Q: How can a minibinder cover a terminase surface where greasy leucines and aromatic rings lie among charged arginines and glutamates?

A: It has to bury the nonpolar patches while giving nearby charges partners or access to water. All structures and outcomes here come from computation, not laboratory measurement.

Q: The target sequence is: MARPKGQSTIKNRIVKSMKEMGTYSKHYDDIIEIYSGLLYDYQNAREEFLANGSQFTEEHETGRGTIVERKTPLVQSMENLRKDIVTYSDRLGLNPKAVGIEPPKPKDAGGLEGMIANLL

The starting binder, two helices joined by a loop, is: SEKEEIFKKMLDILEDLEKKAIFLFNYFFKSDFPISSSDIEFILRASDIIDKLSFNVSKAYNKLKKQ

This is the structural model for those sequences.
């Protein structure tokens, strides 16, 4: 089954990270595939959300005829994807402390701190 | 109205935060930085908070426009 190129890029990066942490094994291949797909879907949902004008609400007529504001389907999808991503993230060995393996020491500070410093 | 303009400015600020949050999320996967689940979970929780606030402010803004 062919994977979209953007999803393959994400998958390859995840596998590379796991190999650098020493946590990759063939046992994770199915979970890696699902996780990569969720990440790709989330990126696309956020891009679509921005392209459609960042609409958080839509009017909905209830069964009783009243008009209420509810989340747009895309906002609900992004929310569901965040939950699923967290669930599968916990099942992968992407957190070196969670699997008891000391991470490699990169040239830069790793993780979120390093990414923030590079963005400034 | 002045209230309407204030809520509009709040929505503009929140939209900018949304753009920065997704940019940071995407950057994890384009950099050579180690990816950890705790970092991903943290940024996703931040996005969830921003989205919930944006939803509530959007509802309030729409209510003001109907007055």

What does Ser37Thr + Asp39Ile + Ser54Tyr do to this binder?

A: Ser37 lies against target Ser89, Leu94 and Asn95, Asp39 hydrogen-bonds to the target's Leu112 backbone, and Ser54 meets target Phe56. Predicted affinity decreases sharply. Thr37 bonds to the target's Leu94 backbone, but Ile39 finds no partner and the binder shifts off target Met115, which may explain the loss.

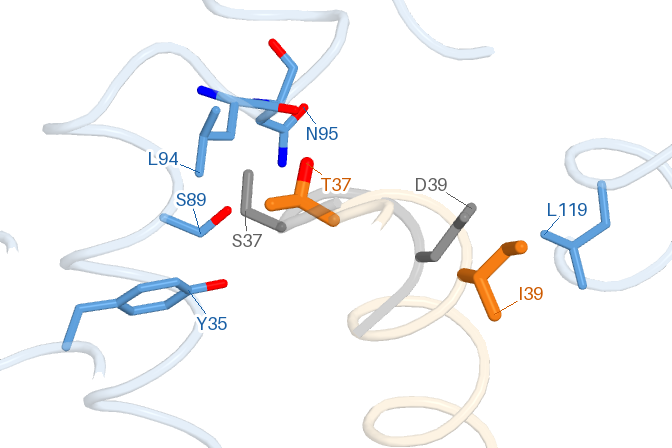
Ser37Thr and Asp39Ile near target Leu94 and Asn95, with old side chains gray, new ones orange and target residues blue. Throughout, dashed lines are the polar contacts of just the one model drawn; the text follows the consensus of the predictions, so the two can differ.

Q: What about Ser31Tyr + Ile35Tyr + Ser58Thr?

A: Ser31's backbone bonds to target Arg13, Ile35 rests on target Arg13 and Ile14, and Ser58 grazes target Thr57. The design is predicted to bind worse. Tyr31 keeps the bond and Thr58 packs closer, but Tyr35 loses its footing as the binder shifts, perhaps from excess bulk.

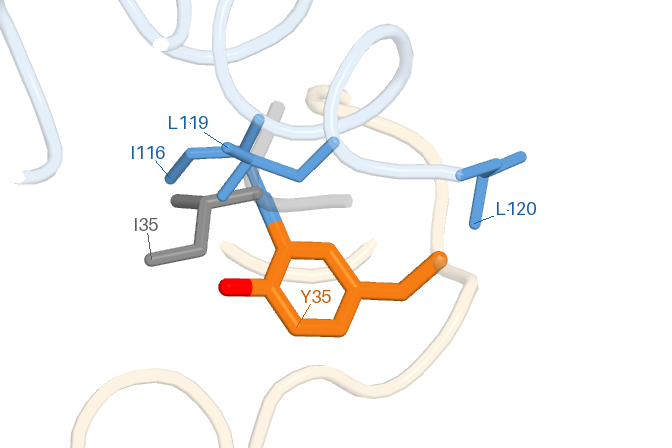
Ile35Tyr with target Ile116, Leu119 and Leu120.

Q: And Asp32Tyr + Ser36Val + Asp48Gln?

A: Asp32 pairs with target Lys16, Ser36 brushes target Leu94, and Asp48 pairs with target Arg82. These mutations are expected to hurt. Both salt bridges vanish, plausibly because neutral replacements cannot balance those positive charges.

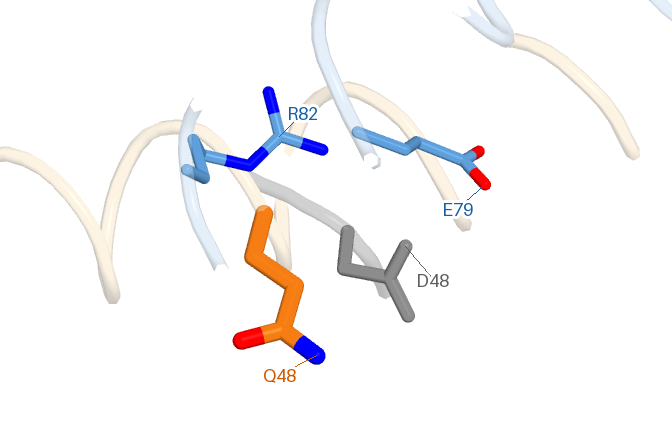
Asp48Gln with target Glu79 and Arg82.

Q: How does Ile35Glu + Ile40Trp + Asp51Gly fare?

A: Ile35 sits on target Arg13 and Ile14, Ile40 skims target Tyr35, and Asp51 bridges target Arg46 and Arg82. Binding is much less likely, by the model. Neither Glu35 nor Trp40 holds a contact, and glycine removes the bridging carboxylate, probably a costly loss.

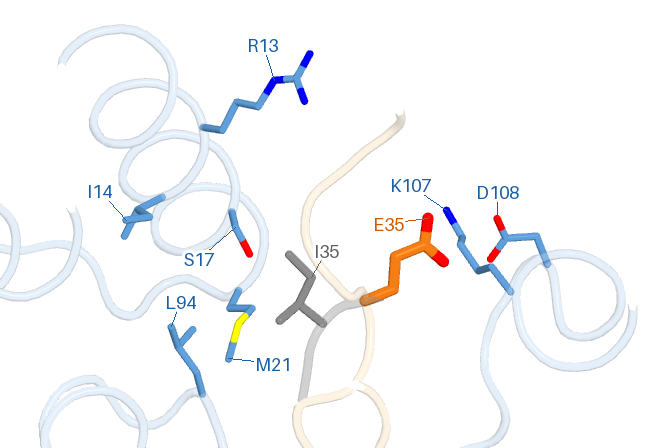
Ile35Glu with target Arg13, Ile14 and Ser17.

Q: What happens with Phe29Tyr + Ile40His + Lys59Gly?

A: Phe29 touches target Leu39, Ile40 is marginal, and Lys59 leans on target Glu69. The set is predicted to impair binding severely. Tyr29 adds contacts with target Arg13 and Gln43, but binder Phe25 loses target Leu39 and Gln43. Glycine may also loosen the second helix.

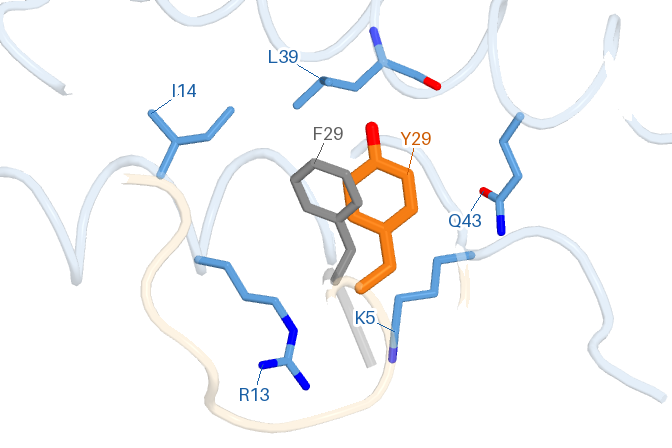
Phe29Tyr with target Arg13, Leu39 and Gln43.

Q: And Glu15Pro + Phe33Tyr + Ser38Gln?

A: Glu15 hydrogen-bonds to target Ser54, Phe33 covers target Gly114 and Met115, and Ser38 has no steady partner. Predicted affinity decreases. Tyr33 moves to target Pro106, while Pro15 gives up the hydrogen bond and probably strains the first helix.

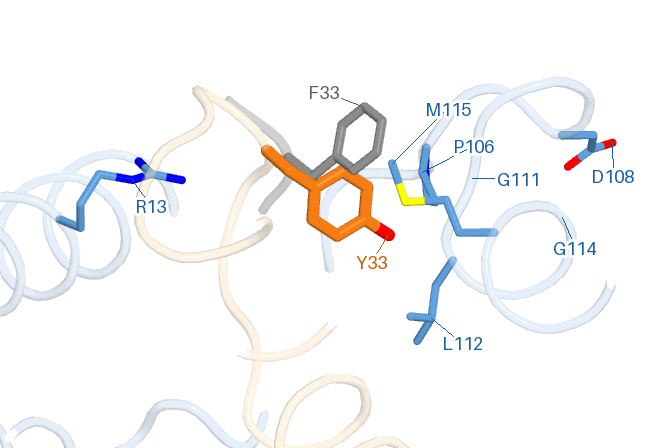
Phe33Tyr with target Pro106, Gly114 and Met115.

Q: What of Glu15Phe + Ile22Leu + Asp48Glu?

A: Glu15 bonds to target Ser54, Ile22 contacts target Tyr42 and Arg46, and Asp48 pairs with target Arg82. This design is predicted to bind worse. Phe15 and Leu22 both reach target Leu50, but Glu48 forms no salt bridge and the binder's aromatics leave target Met115. Those losses may outweigh the added packing.

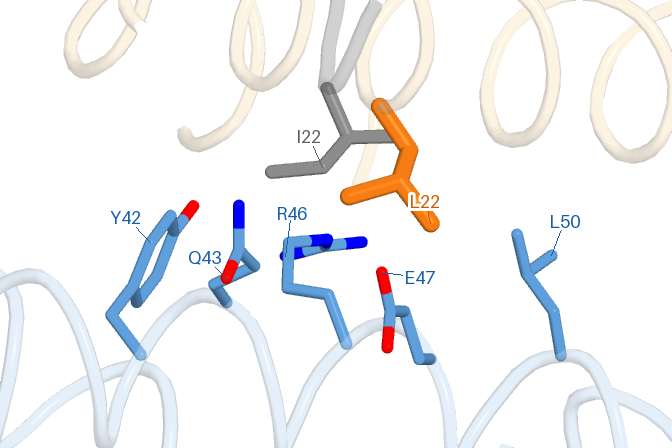
Ile22Leu with target Arg46, Glu47 and Leu50.

Q: How about Phe29Trp + Ile35Ala + Asp48Leu?

A: Phe29 meets target Leu39, Ile35 target Arg13 and Ile14, and Asp48 target Arg82. The combination is expected to hurt greatly. The binder docks differently, with Trp29 reaching from target Lys5 to Arg46, Ala35 detached and Leu48 merely packing. Extra contact apparently cannot replace the original fit.

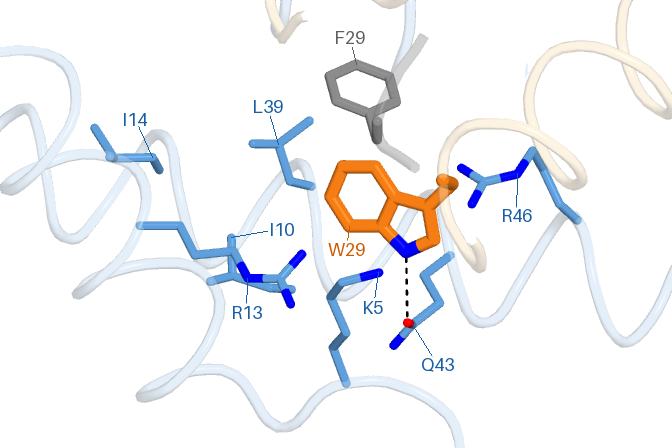
Phe29Trp with target Lys5, Leu39, Gln43 and Arg46.

Q: And Leu24Trp + Ser54Val + Phe55Glu?

A: Leu24 grazes target Met115, Ser54 touches target Phe56, and Phe55 nestles among target Phe56, Thr57, Arg70 and Lys71. Predicted affinity decreases steeply. No reliable arrangement emerges, so losing Phe55's ring is only a suspected cause.

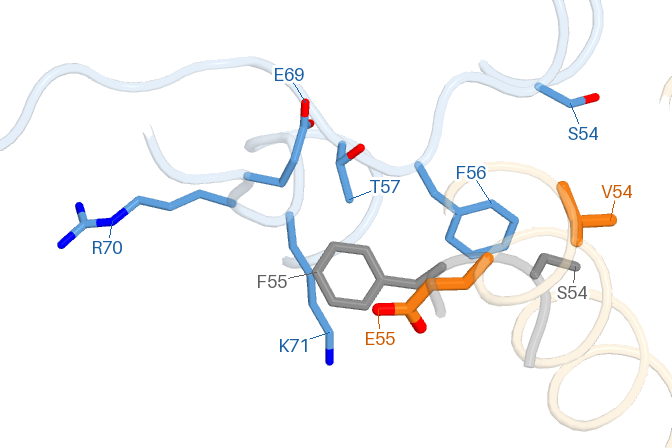
Phe55Glu and Ser54Val with target Phe56, Arg70 and Lys71.

Q: What does Ser37Thr + Leu44Ile + Lys52Met do?

A: Ser37 adjoins target Leu94, Leu44 contacts target Tyr42, Arg82 and Ile85, and Lys52 hardly reaches target Glu79. The design is predicted to bind better and becomes the running best. Thr37 bonds to the target's Leu94 backbone, Ile44 keeps its neighbors, and Met52 stays peripheral. Binder Glu41 and Asn62 gain hydrogen bonds to target Ser89 and Glu69, suggesting a better-seated helix. Thr37 also appears in the first design, so it alone guarantees nothing.

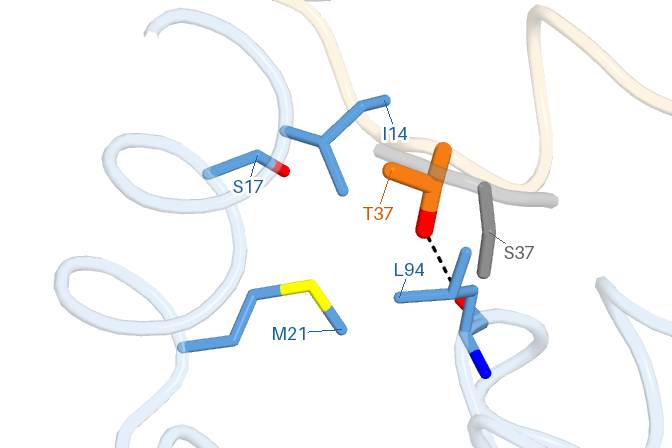
Ser37Thr with target Ile14, Met21 and Leu94.

Q: On that background, what about Phe29Ile + Phe33Lys + Ile44Leu?

A: Phe29 contacts target Ile10, Arg13 and Leu39, Phe33 target Met115, and Ile44 target Tyr42, Arg82 and Ile85. Predicted affinity is about unchanged, so the running best stays. Ile29 and Leu44 preserve most packing, while Lys33 leaves target Met115. Phe33's ring therefore seems dispensable here.

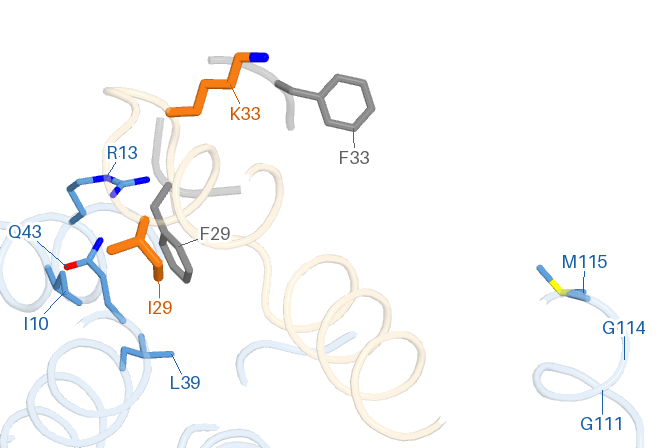
Phe29Ile and Phe33Lys with target Ile10, Arg13, Leu39 and Met115.

Q: And Asp48Tyr + Asp51Tyr + Phe55Asn?

A: Asp48 pairs with target Arg82, Asp51 with target Arg46 and Arg82, and Phe55 packs beside target Phe56. This design is far less likely to bind, by the model. Its placement is uncertain, plausibly because charge pairing and aromatic packing disappear together.

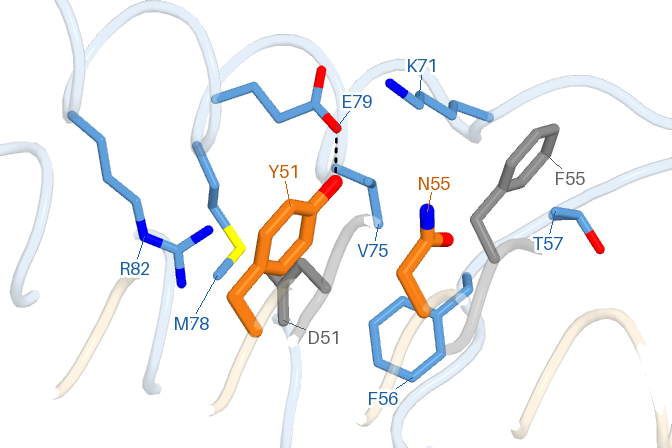
Asp51Tyr and Phe55Asn with target Phe56, Lys71 and Arg82.

Q: What comes of Glu18Leu + Ile22Leu + Phe25Tyr?

A: Glu18 forms a salt bridge with target Arg46, Ile22 rests on that arginine, and Phe25 covers target Leu39, Tyr42 and Gln43. Predicted affinity increases, making this the running best. Leu18 packs against target Phe56, Leu22 stays on Arg46, and Tyr25 adds a hydrogen bond to the target's Leu39 backbone. These gains may repay the lost salt bridge, especially as binder Asp51 still pairs with Arg46, but no mutation is isolated.

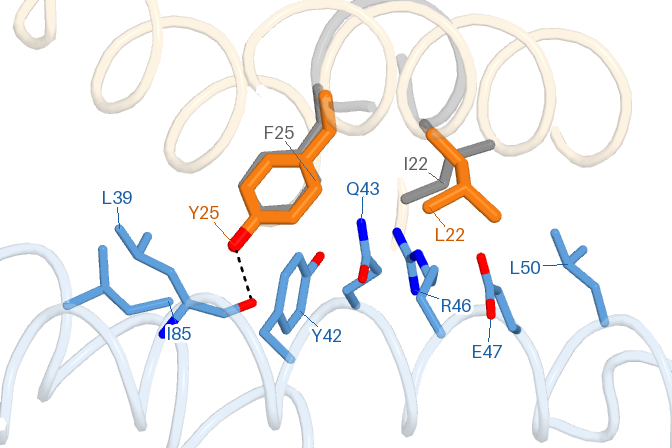
Phe25Tyr and Ile22Leu with target Leu39, Tyr42, Gln43 and Arg46.

Q: From there, what about Leu18Phe + Ile40Val + Ser54Glu?

A: Leu18 and Ser54 both touch target Phe56, while Ile40 brushes target Ile14 and Leu39. The mutations are expected to hurt badly. No dependable complex is modelled, though larger side chains might crowd target Phe56.

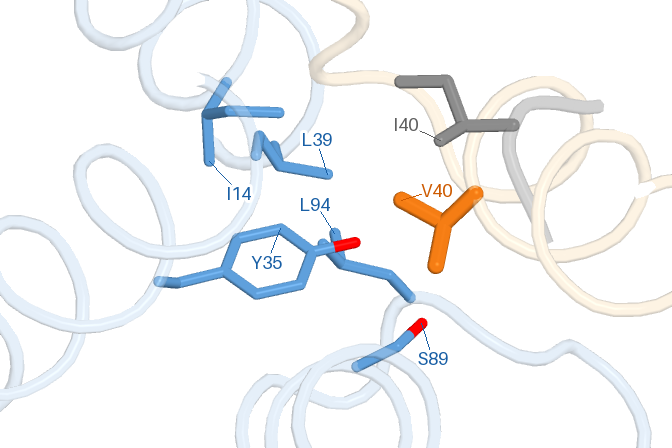
Ile40Val, overlaid on the earlier pose, with target Ile14 and Leu39.

Q: And Asp39Glu + Ser47Asn + Phe55Leu?

A: Asp39 skims target Leu112, Ser47 skims target Arg46, and Phe55 lies among target Phe56, Thr57, Arg70 and Lys71. The design is predicted to bind much worse. Asn47 gains a hydrogen bond to Arg46, but Glu39 is unengaged and Leu55 scarcely reaches its neighbors as the binder shifts. That spot seems to need a broad ring.

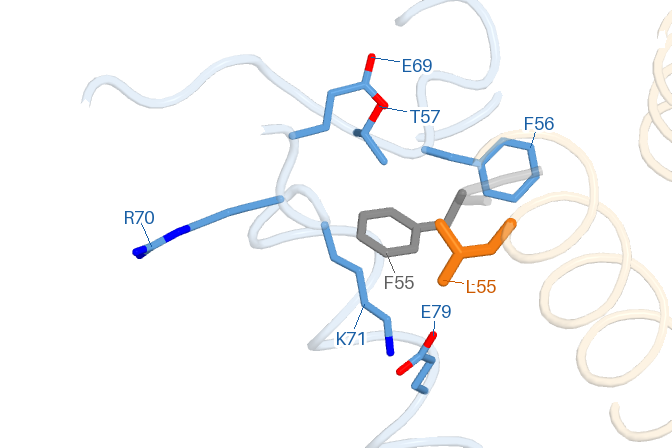
Phe55Leu with target Phe56, Thr57, Arg70 and Lys71.

Q: How does Asp16Ser + Leu24Arg + Phe29His fare?

A: Asp16 has no lasting contact, Leu24 sits on target Met115, and Phe29 on target Ile10 and Leu39. This is predicted to impair binding heavily. The docking is unresolved, perhaps because polar groups now face greasy patches.

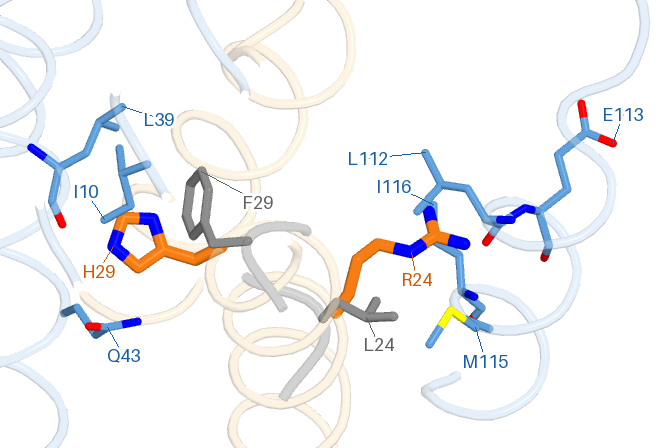
Phe29His and Leu24Arg, overlaid on the earlier pose, with target Ile10, Leu39 and Met115.

Q: And Ile35Ser + Asp51Gly + Lys59Ser?

A: Ile35 grazes target Arg13, Asp51 bridges target Arg46 and Arg82, and Lys59 brushes target Glu69. Predicted affinity decreases drastically, and no trustworthy pose remains. Asp51's loss is again the likeliest reason.

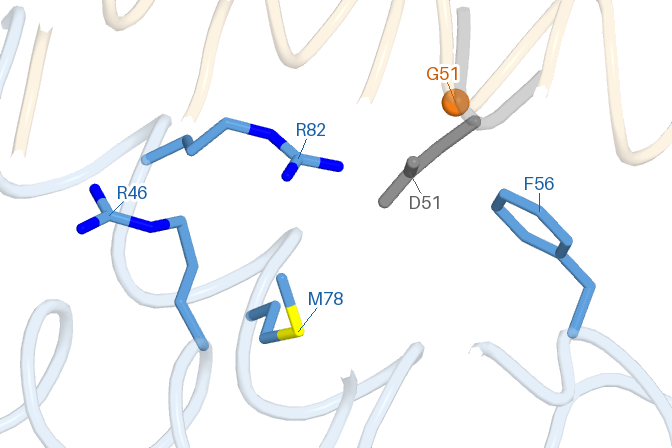
Asp51Gly with target Arg46, Phe56 and Arg82.

Q: Which design is best overall?

A: The one carrying Glu18Leu + Ile22Leu + Phe25Tyr + Ser37Thr + Leu44Ile + Lys52Met, which is predicted to bind better than the start: SEKEEIFKKMLDILEDLLKKALFLYNYFFKSDFPISTSDIEFIIRASDIIDMLSFNVSKAYNKLKKQ

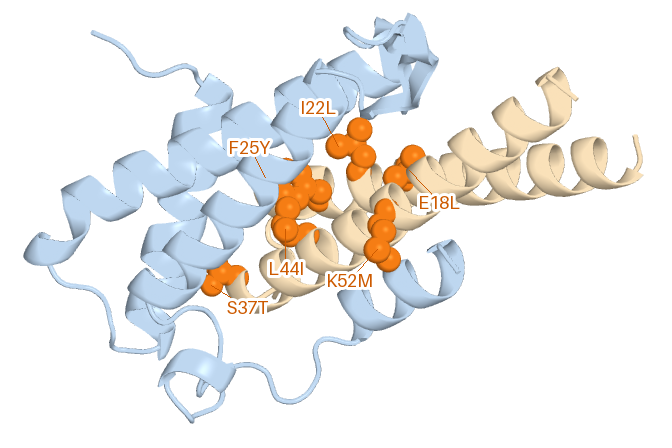
The final complex, target pale blue and binder pale orange, with mutated side chains as orange spheres.

Q: What does this target want from a binder?

A: Since mutations come in groups, each preference is an inference. The predictions favor aspartates at binder positions 48 and 51, facing target Arg82 and Arg46, and phenylalanine at 55 beside target Phe56, with leucine at 18 and a small serine at 54.

They also favor tyrosine at binder position 25 and threonine at 37, near the target's Leu39 and Leu94 backbones. Nonpolar side chains suit 22, 24, 29 and 44, with isoleucine apparently tolerated at 29 and leucine at 44.

The predictions discourage removing those aspartates or Phe55's ring, replacing Ile35, crowding target Phe56, putting polar groups against target Ile10 and Leu39, and placing glycine or proline within the helices.